Biochemist: The site on this TIR domain-containing protein from Pseudomonadota is mostly helical, with hydrophobic side chains set among arginines and acidic residues. How does a small binder cover the greasy part while satisfying charges of both signs?

The target sequence is MGLVTTAQARSAAVDERIQKGLGVESILRESALFSRLSYDVFLSHSKMDSSLVLGAKRILELKGYTVYVDWVDDPQLDRNKVNRQTAEKLRTRMRSCQLMFYLHTSNASLSKWCPWELGYFDGYTYPNPRVFVFPLLAPGETSFQGQEYLKLYPIIDIDDVDKARIDQRDVWSYDPETSYRSMATILKEAR

The starting minibinder is MKRFLRMAIKVLKEIAKKGNKEEFDEQFDIFEKFVVEYEKDFPDDKEFQKLQLEFYKLYQRVMKQ

Modelled complex:
């Protein structure tokens, strides 16, 4: 059990790039197409390297989660503008997801939509918020060092990140007050 | 951009001979940033894609030993 590192995410992204024979950006654009009736995870992220986003997505998929990636170059959304049409589409997409994982690195800046997405999903799932921080540790980091309001949410911890097997029980939620909870249990309760 | 990528592969192979996986991963990350930026501008360059596959397979081979 342990926090995922940027090297682990990069390794997962490389594996998918080789498997699919596509560029990292092309894979992420395909993932941004909303093609399912529902998803397990809405993967929201701060602005960061596309390889890290792809790697995090791949790690979750290998554990048996269906993942919608909130990608800034989504052709179905005009995410560079703050407007009602974009907000309505984002609400619809978030409501089709059971969990929100906010992907975070210490070097990433917040997107314009991040605080709004967190607040919407938190309120939508109240009184049992299903919002989690998914930290990627950079070289030399040993713990998550997030902004104050991100400390309101549990963090994601994953067993056996490097193993290619399907087991949703490898993904955990950690909170200092309540300790570890199985994400597989949380997902079953939400359905 | 093909000349750059051949140089990058050569440099990464030299680092791999030293056995230091952390140094290899760090240098790979630096070179990959240029590869990703090129892919954004030229997604259909098949000749580049073949060399790029060699670049990614080298990473996989070294890091999964």
């Amino acid at each position: 059990m342990g926090l995922v590192t940027t090297a682990q995410a990069r390794s997962a992204a490389v594996d998918e790039r080789i498997q699919k024979g596509l560029g990292v950006e092309s894979i992420l654009r395909e993932s941004a197409l909303f093609s399912r009736l529902s998803y397990d995870v809405f993967l929201s992220h701060s602005k960061m390297d596309s390889s890290l986003v792809l790697g995090a997505k791949r790690i979750l998929e290998l554990k048996g989660y269906t993942v919608y990636v909130d990608w800034v170059d989504d052709p179905q959304l005009d995410r560079n503008k703050v407007n009602r049409q974009t907000a309505e589409k984002l609400r619809t997409r978030m409501r089709s997801c059971q969990l929100m994982f906010y992907l975070h690195t210490s070097n990433a800046s917040l997107s314009k939509w991040c605080p709004w997405e967190l607040g919407y999903f938190d309120g939508y799932t109240y009184p049992n918020p299903r919002v989690f921080v998914f930290p990627l540790l950079a070289p030399g980091e040993t713990s998550f060092q997030g902004q104050e309001y991100l400390k309101l949410y549990p963090i994601i911890d994953i067993d056996d990140v490097d193993k290619a097997r399907i087991d949703q029980r490898d993904v955990w939620s950690y909170d200092p007050e309540t300790s570890y909870r199985s994400m597989a249990t949380i997902l079953k309760e939400a359905r | 951009m093909k000349r750059f990528l051949r140089m990058a592969i050569k440099v990464l192979k030299e680092i791999a001979k030293k056995g230091n996986k952390e140094e290899f991963d760090e240098q790979f990350d630096i070179f990959e940033k240029f590869v990703v930026e090129y892919e954004k501008d030229f997604p259909d360059d098949k000749e580049f894609q073949k060399l790029q596959l060699e670049f990614y397979k080298l990473y996989q081979r070294v890091m999964k030993q």

Structural biologist: All the structures and outcomes here are computed, not measured. The binder faces the site with its second and third helices. Each variant is made from the current lead and compared with it, beginning with the starting design.

Biochemist: What happens with D29K and Y56R?

Structural biologist: The pair is predicted to impair binding severely. The binder's D29 forms a salt bridge with target R10, while its Y56 lies against target V14, R17 and I18. The variant has no reliable pose, so its contacts are unknown. Both edits put positive charge near an arginine, which may explain the loss, but their effects can't be separated.

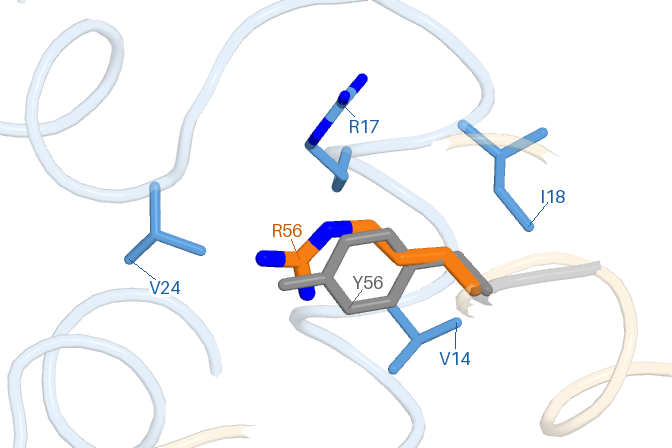
Y56R overlaid on the earlier design's pose near target V14, R17, I18 and V24, with the old side chain gray, the new one orange and target residues blue. Each close-up shows one of several predicted models, with close polar atoms joined by dashes; some don't hold up in repeat predictions, and the text doesn't count them.

Biochemist: And E32Y with Y59R?

Structural biologist: That variant is far less likely to bind, by the model, and has no dependable placement. In the current lead, E32 hydrogen-bonds to target S51, and Y59 covers target R10, S11 and V14. Either a bulky ring replacing the acid or a positive charge beside R10 could be responsible.

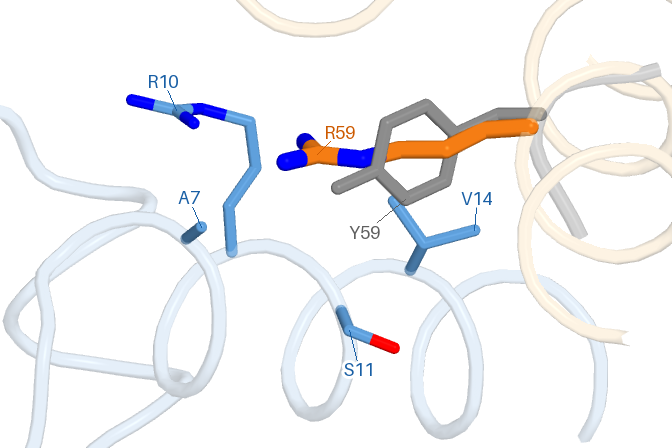
Y59R overlaid on the earlier design's pose, with target A7, R10, S11 and V14.

Biochemist: What about D25P together with Y56R?

Structural biologist: It is predicted to bind much more weakly, with no settled pose. Binder D25 touches target A7 and pairs with R10. Proline removes that charge and tends to disrupt helices. Y56R again has a companion, so neither edit can take the blame alone.

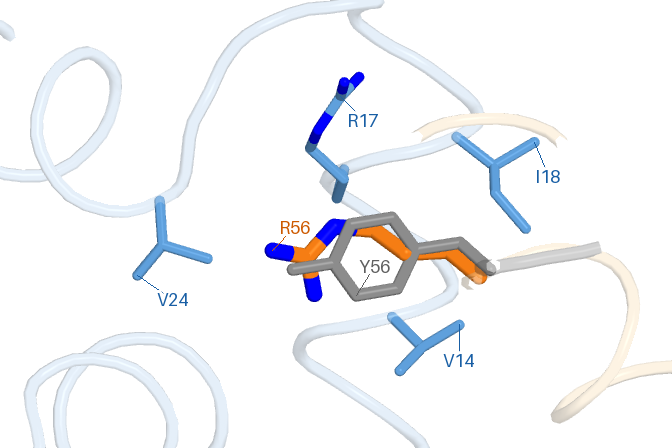
Y56R superimposed on the earlier design's pose, beside target V14, R17, I18 and V24.

Biochemist: How does V36A fare?

Structural biologist: It is computed to be highly unfavorable. The binder's V36 rests against target E25, and with alanine the model finds no convincing arrangement. I infer that this position needs enough nonpolar bulk to reach the target.

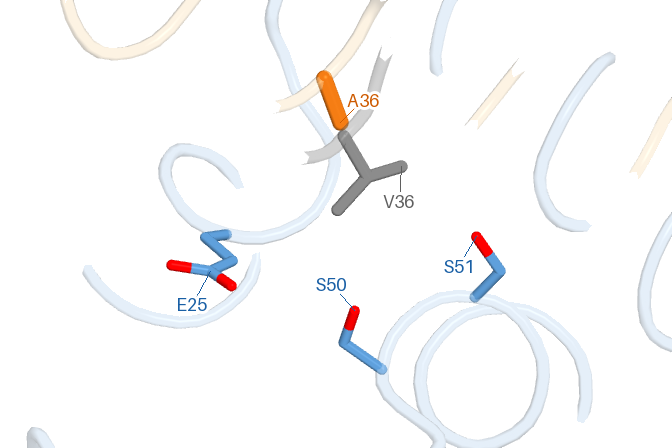
V36A, shown with target E25, S50 and S51.

Biochemist: And D29F?

Structural biologist: That edit is predicted to be very harmful, and the pose becomes uncertain. Phenylalanine removes a negative charge close to target D49, but also gives up the salt bridge to R10. The bridge probably outweighs the repulsion, which fits the lysine variant too.

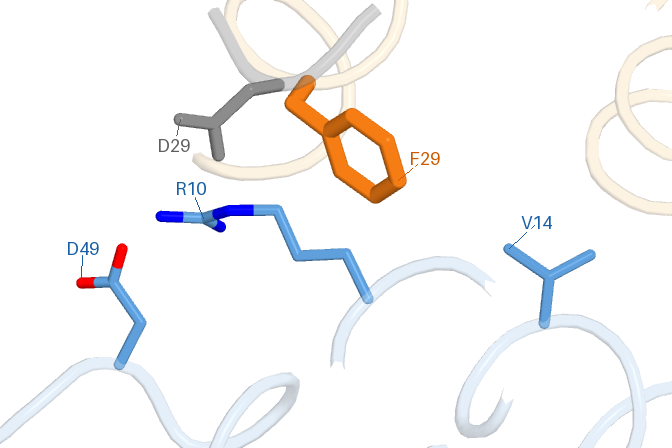
D29F amid target R10, V14 and D49.

Biochemist: What do K57W and Q60R do?

Structural biologist: Together they are predicted to impair binding. Binder K57 and Q60 both lean on target I18, and Q60 hydrogen-bonds to target D15. Arginine could in principle pair with that acid, but there is no trustworthy pose to show it, or to show which edit costs more.

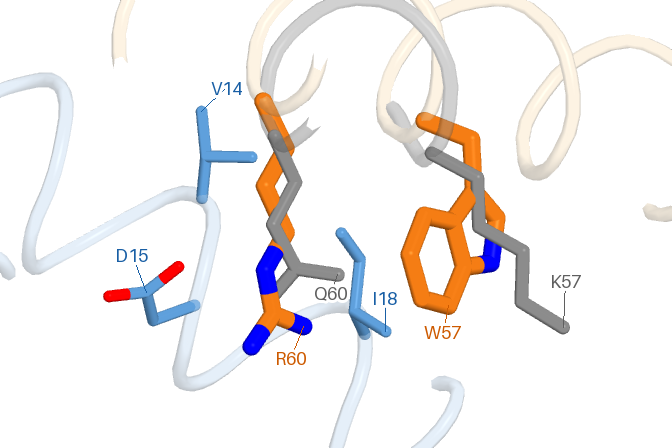
K57W and Q60R, with target V14, D15 and I18.

Biochemist: How about F28Y?

Structural biologist: It is predicted to bind more weakly. The binder's F28 sits against target R10 and V14, whereas the tyrosine version can't be placed with confidence. The added hydroxyl may crowd this spot or be buried without a partner.

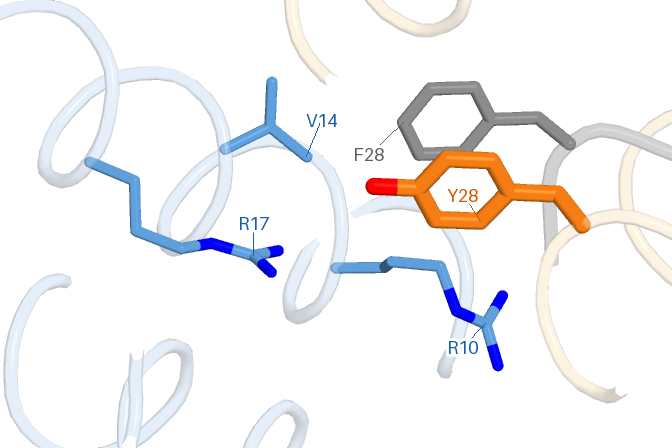
F28Y beside target R10, V14 and R17.

Biochemist: What does the model make of D25W?

Structural biologist: It is computed to be strongly unfavorable, leaving no clear binding pose. Like proline, tryptophan can't replace the salt bridge to target R10, and it brings a large ring next to A7. Both variants are consistent with a need for a small acid here.

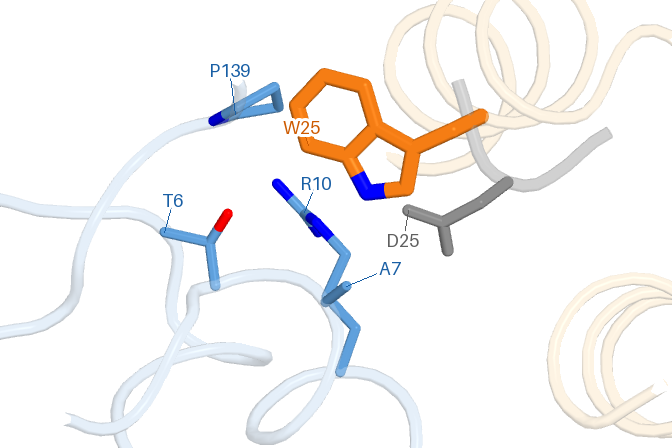
D25W among target T6, A7, R10 and P139.

Biochemist: And Y59F combined with Q60H?

Structural biologist: That design is much less likely to bind, by the model. Phenylalanine keeps the ring that covers target R10, S11 and V14 but drops the hydroxyl, and histidine may not reproduce glutamine's hydrogen bond to D15. Without a reliable pose, either explanation remains open.

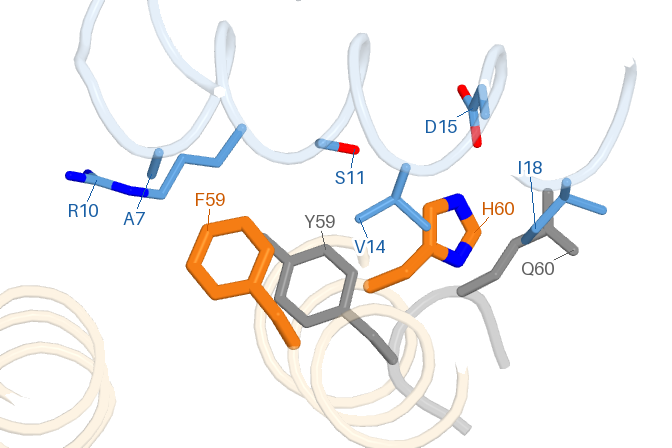
Y59F and Q60H, with target A7, R10, S11, V14, D15 and I18.

Biochemist: What comes of E32D?

Structural biologist: It is predicted to improve binding. Glutamate hydrogen-bonds to target S51, while aspartate, one methylene shorter, forms a salt bridge with target R17 instead. The charge is unchanged, so the gain seems to come from where the carboxylate sits. This variant becomes the current lead.

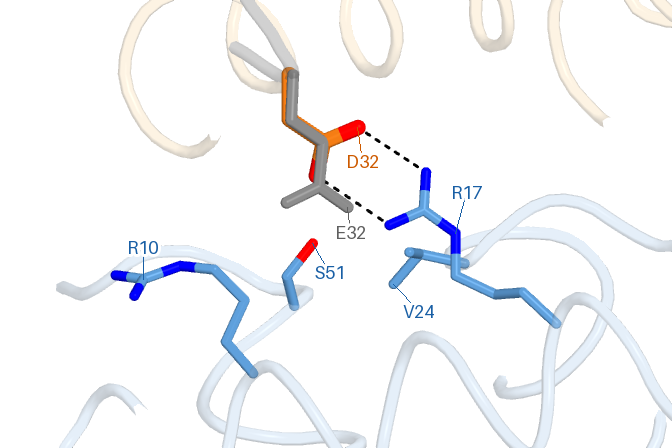
E32D, shown with target R10, R17, V24 and S51.

Biochemist: What about V35E and Y56L on that background?

Structural biologist: The variant is predicted to bind much more tightly. Binder V35 has no consistent target contact, but E35 joins D32 in pairing with R17. In the current lead, Y56 hydrogen-bonds to R17. Leucine gives that up while staying against V14, R17 and I18. Plausibly the acids satisfy the arginine's charged tip while leucine fits the nonpolar surface, though neither edit is tested alone. Both are carried forward.

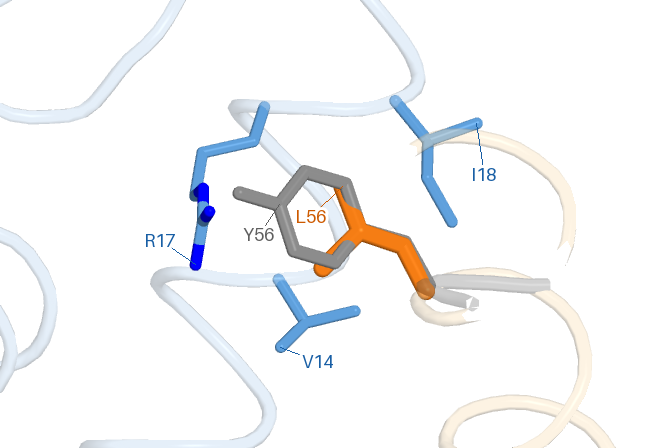
Y56L against target V14, R17 and I18.

Biochemist: And Q60K?

Structural biologist: It is predicted to be harmful. Lysine forms a salt bridge with target D15, hydrogen-bonds to S11 and touches V14, but leaves I18, which glutamine contacts. Elsewhere, binder K64 loses its own bridge to D15, K57 comes off I18, and E26 comes off target P139. The new lysine may simply displace K64, at the expense of packing. Glutamine stays.

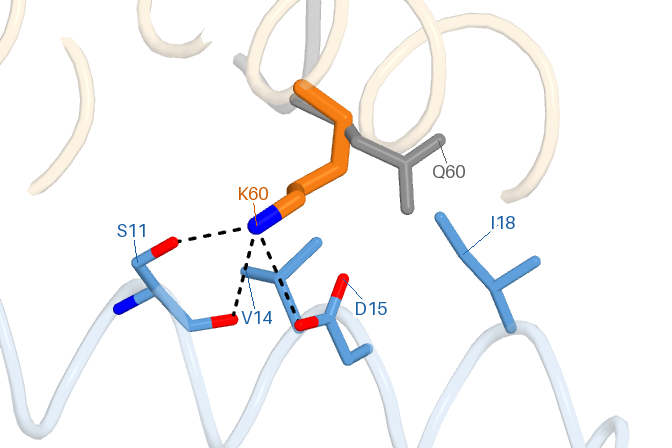
Q60K with target S11, V14, D15 and I18.

Biochemist: How does K57P turn out?

Structural biologist: It is predicted to impair binding greatly. Lysine lies against target I18, which proline only grazes, and proline probably distorts the third helix. Distant contacts shift too. Binder V36 and E39 gain contact with target E25, but K40 loses its salt bridge there, E39 its hydrogen bond to the G23 backbone, and E26 its contact with P139. The current lead is unchanged.

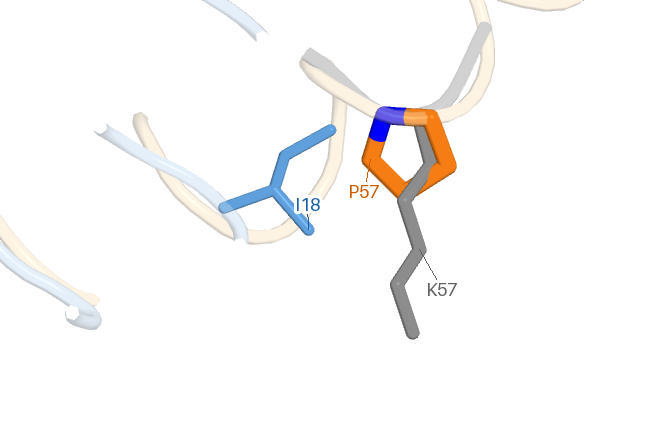
K57P next to target I18.

Biochemist: What about E22L?

Structural biologist: It is predicted to be harmless, with no real gain. Binder E22 just brushes target P139 and G140. Leucine settles against P139, while binder E39 loses its hydrogen bond to the G23 backbone. The changes may offset each other, or this edge may matter little. The edit isn't kept.

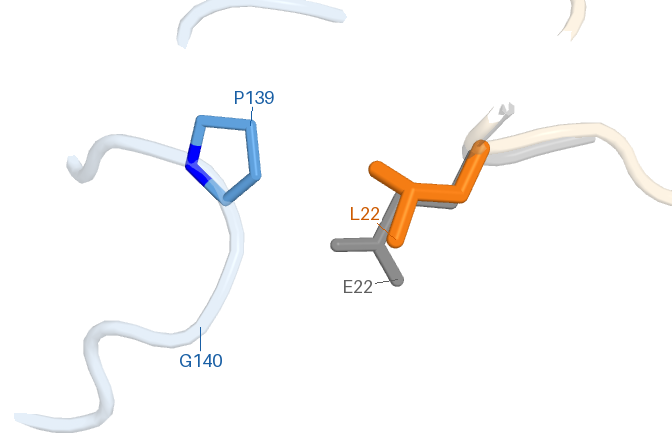
E22L near target P139 and G140.

Biochemist: And V36I with Y38H?

Structural biologist: That pair is predicted to be helpful. In the current lead, V36 only skims target R17, V24, S50 and S51, whereas the larger isoleucine makes firm contact with V24. Binder residue 38 has no lasting target contact as either tyrosine or histidine. Binder E39 trades its bond to the G23 backbone for hydrogen bonds to the E25 and S26 backbone and the S26 side chain, while K40 and E26 lose packing on target E25 and P139, respectively. Better filling at position 36 would fit the alanine result, but Y38H may contribute indirectly. Both edits are kept.

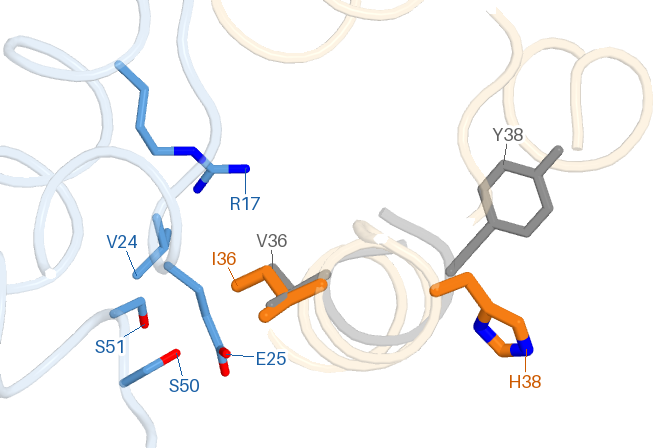
V36I and Y38H, with target R17, V24, E25, S50 and S51.

Biochemist: Which design comes out best overall?

Structural biologist: That last variant, carrying E32D, V35E, V36I, Y38H and Y56L. It is predicted to bind much more tightly than the starting design, and its modelled interface is confident.

Its sequence is MKRFLRMAIKVLKEIAKKGNKEEFDEQFDIFDKFEIEHEKDFPDDKEFQKLQLEFLKLYQRVMKQ

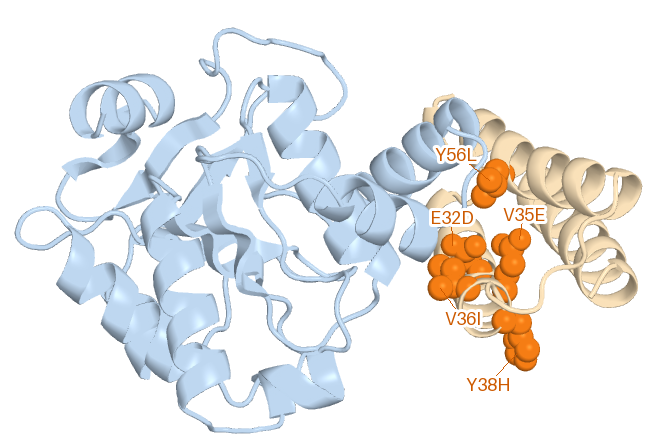
The whole final complex, with the target pale blue, the binder pale orange and the side chains that differ from the start as orange spheres.

Biochemist: So what does this target want from a binder?

Structural biologist: The predictions favor acids facing its arginines: binder D25 and D29 for target R10, and binder D32 and E35 for R17. Between and beside these charges, they favor fitted hydrophobic side chains, with binder F28, L56 and Y59 around target V14, L53 and L56 on I18, and I36 on V24. The support for E35, L56, I36 and Y59 comes from paired edits, so their individual worth is less certain.

At the margins, the favored design keeps binder K57 against target I18, a neutral Q60 and a positive K64 at D15, K33 paired with D49, and E39 hydrogen-bonded around S26.

The predictions argue against removing the acids at R10, shrinking binder position 36, adding a hydroxyl to F28 or putting proline in the contact helices. More tentatively, they disfavor positive charges beside the target's arginines. And as Q60K suggests, a new salt bridge may not help if it costs an existing one and the packing around it.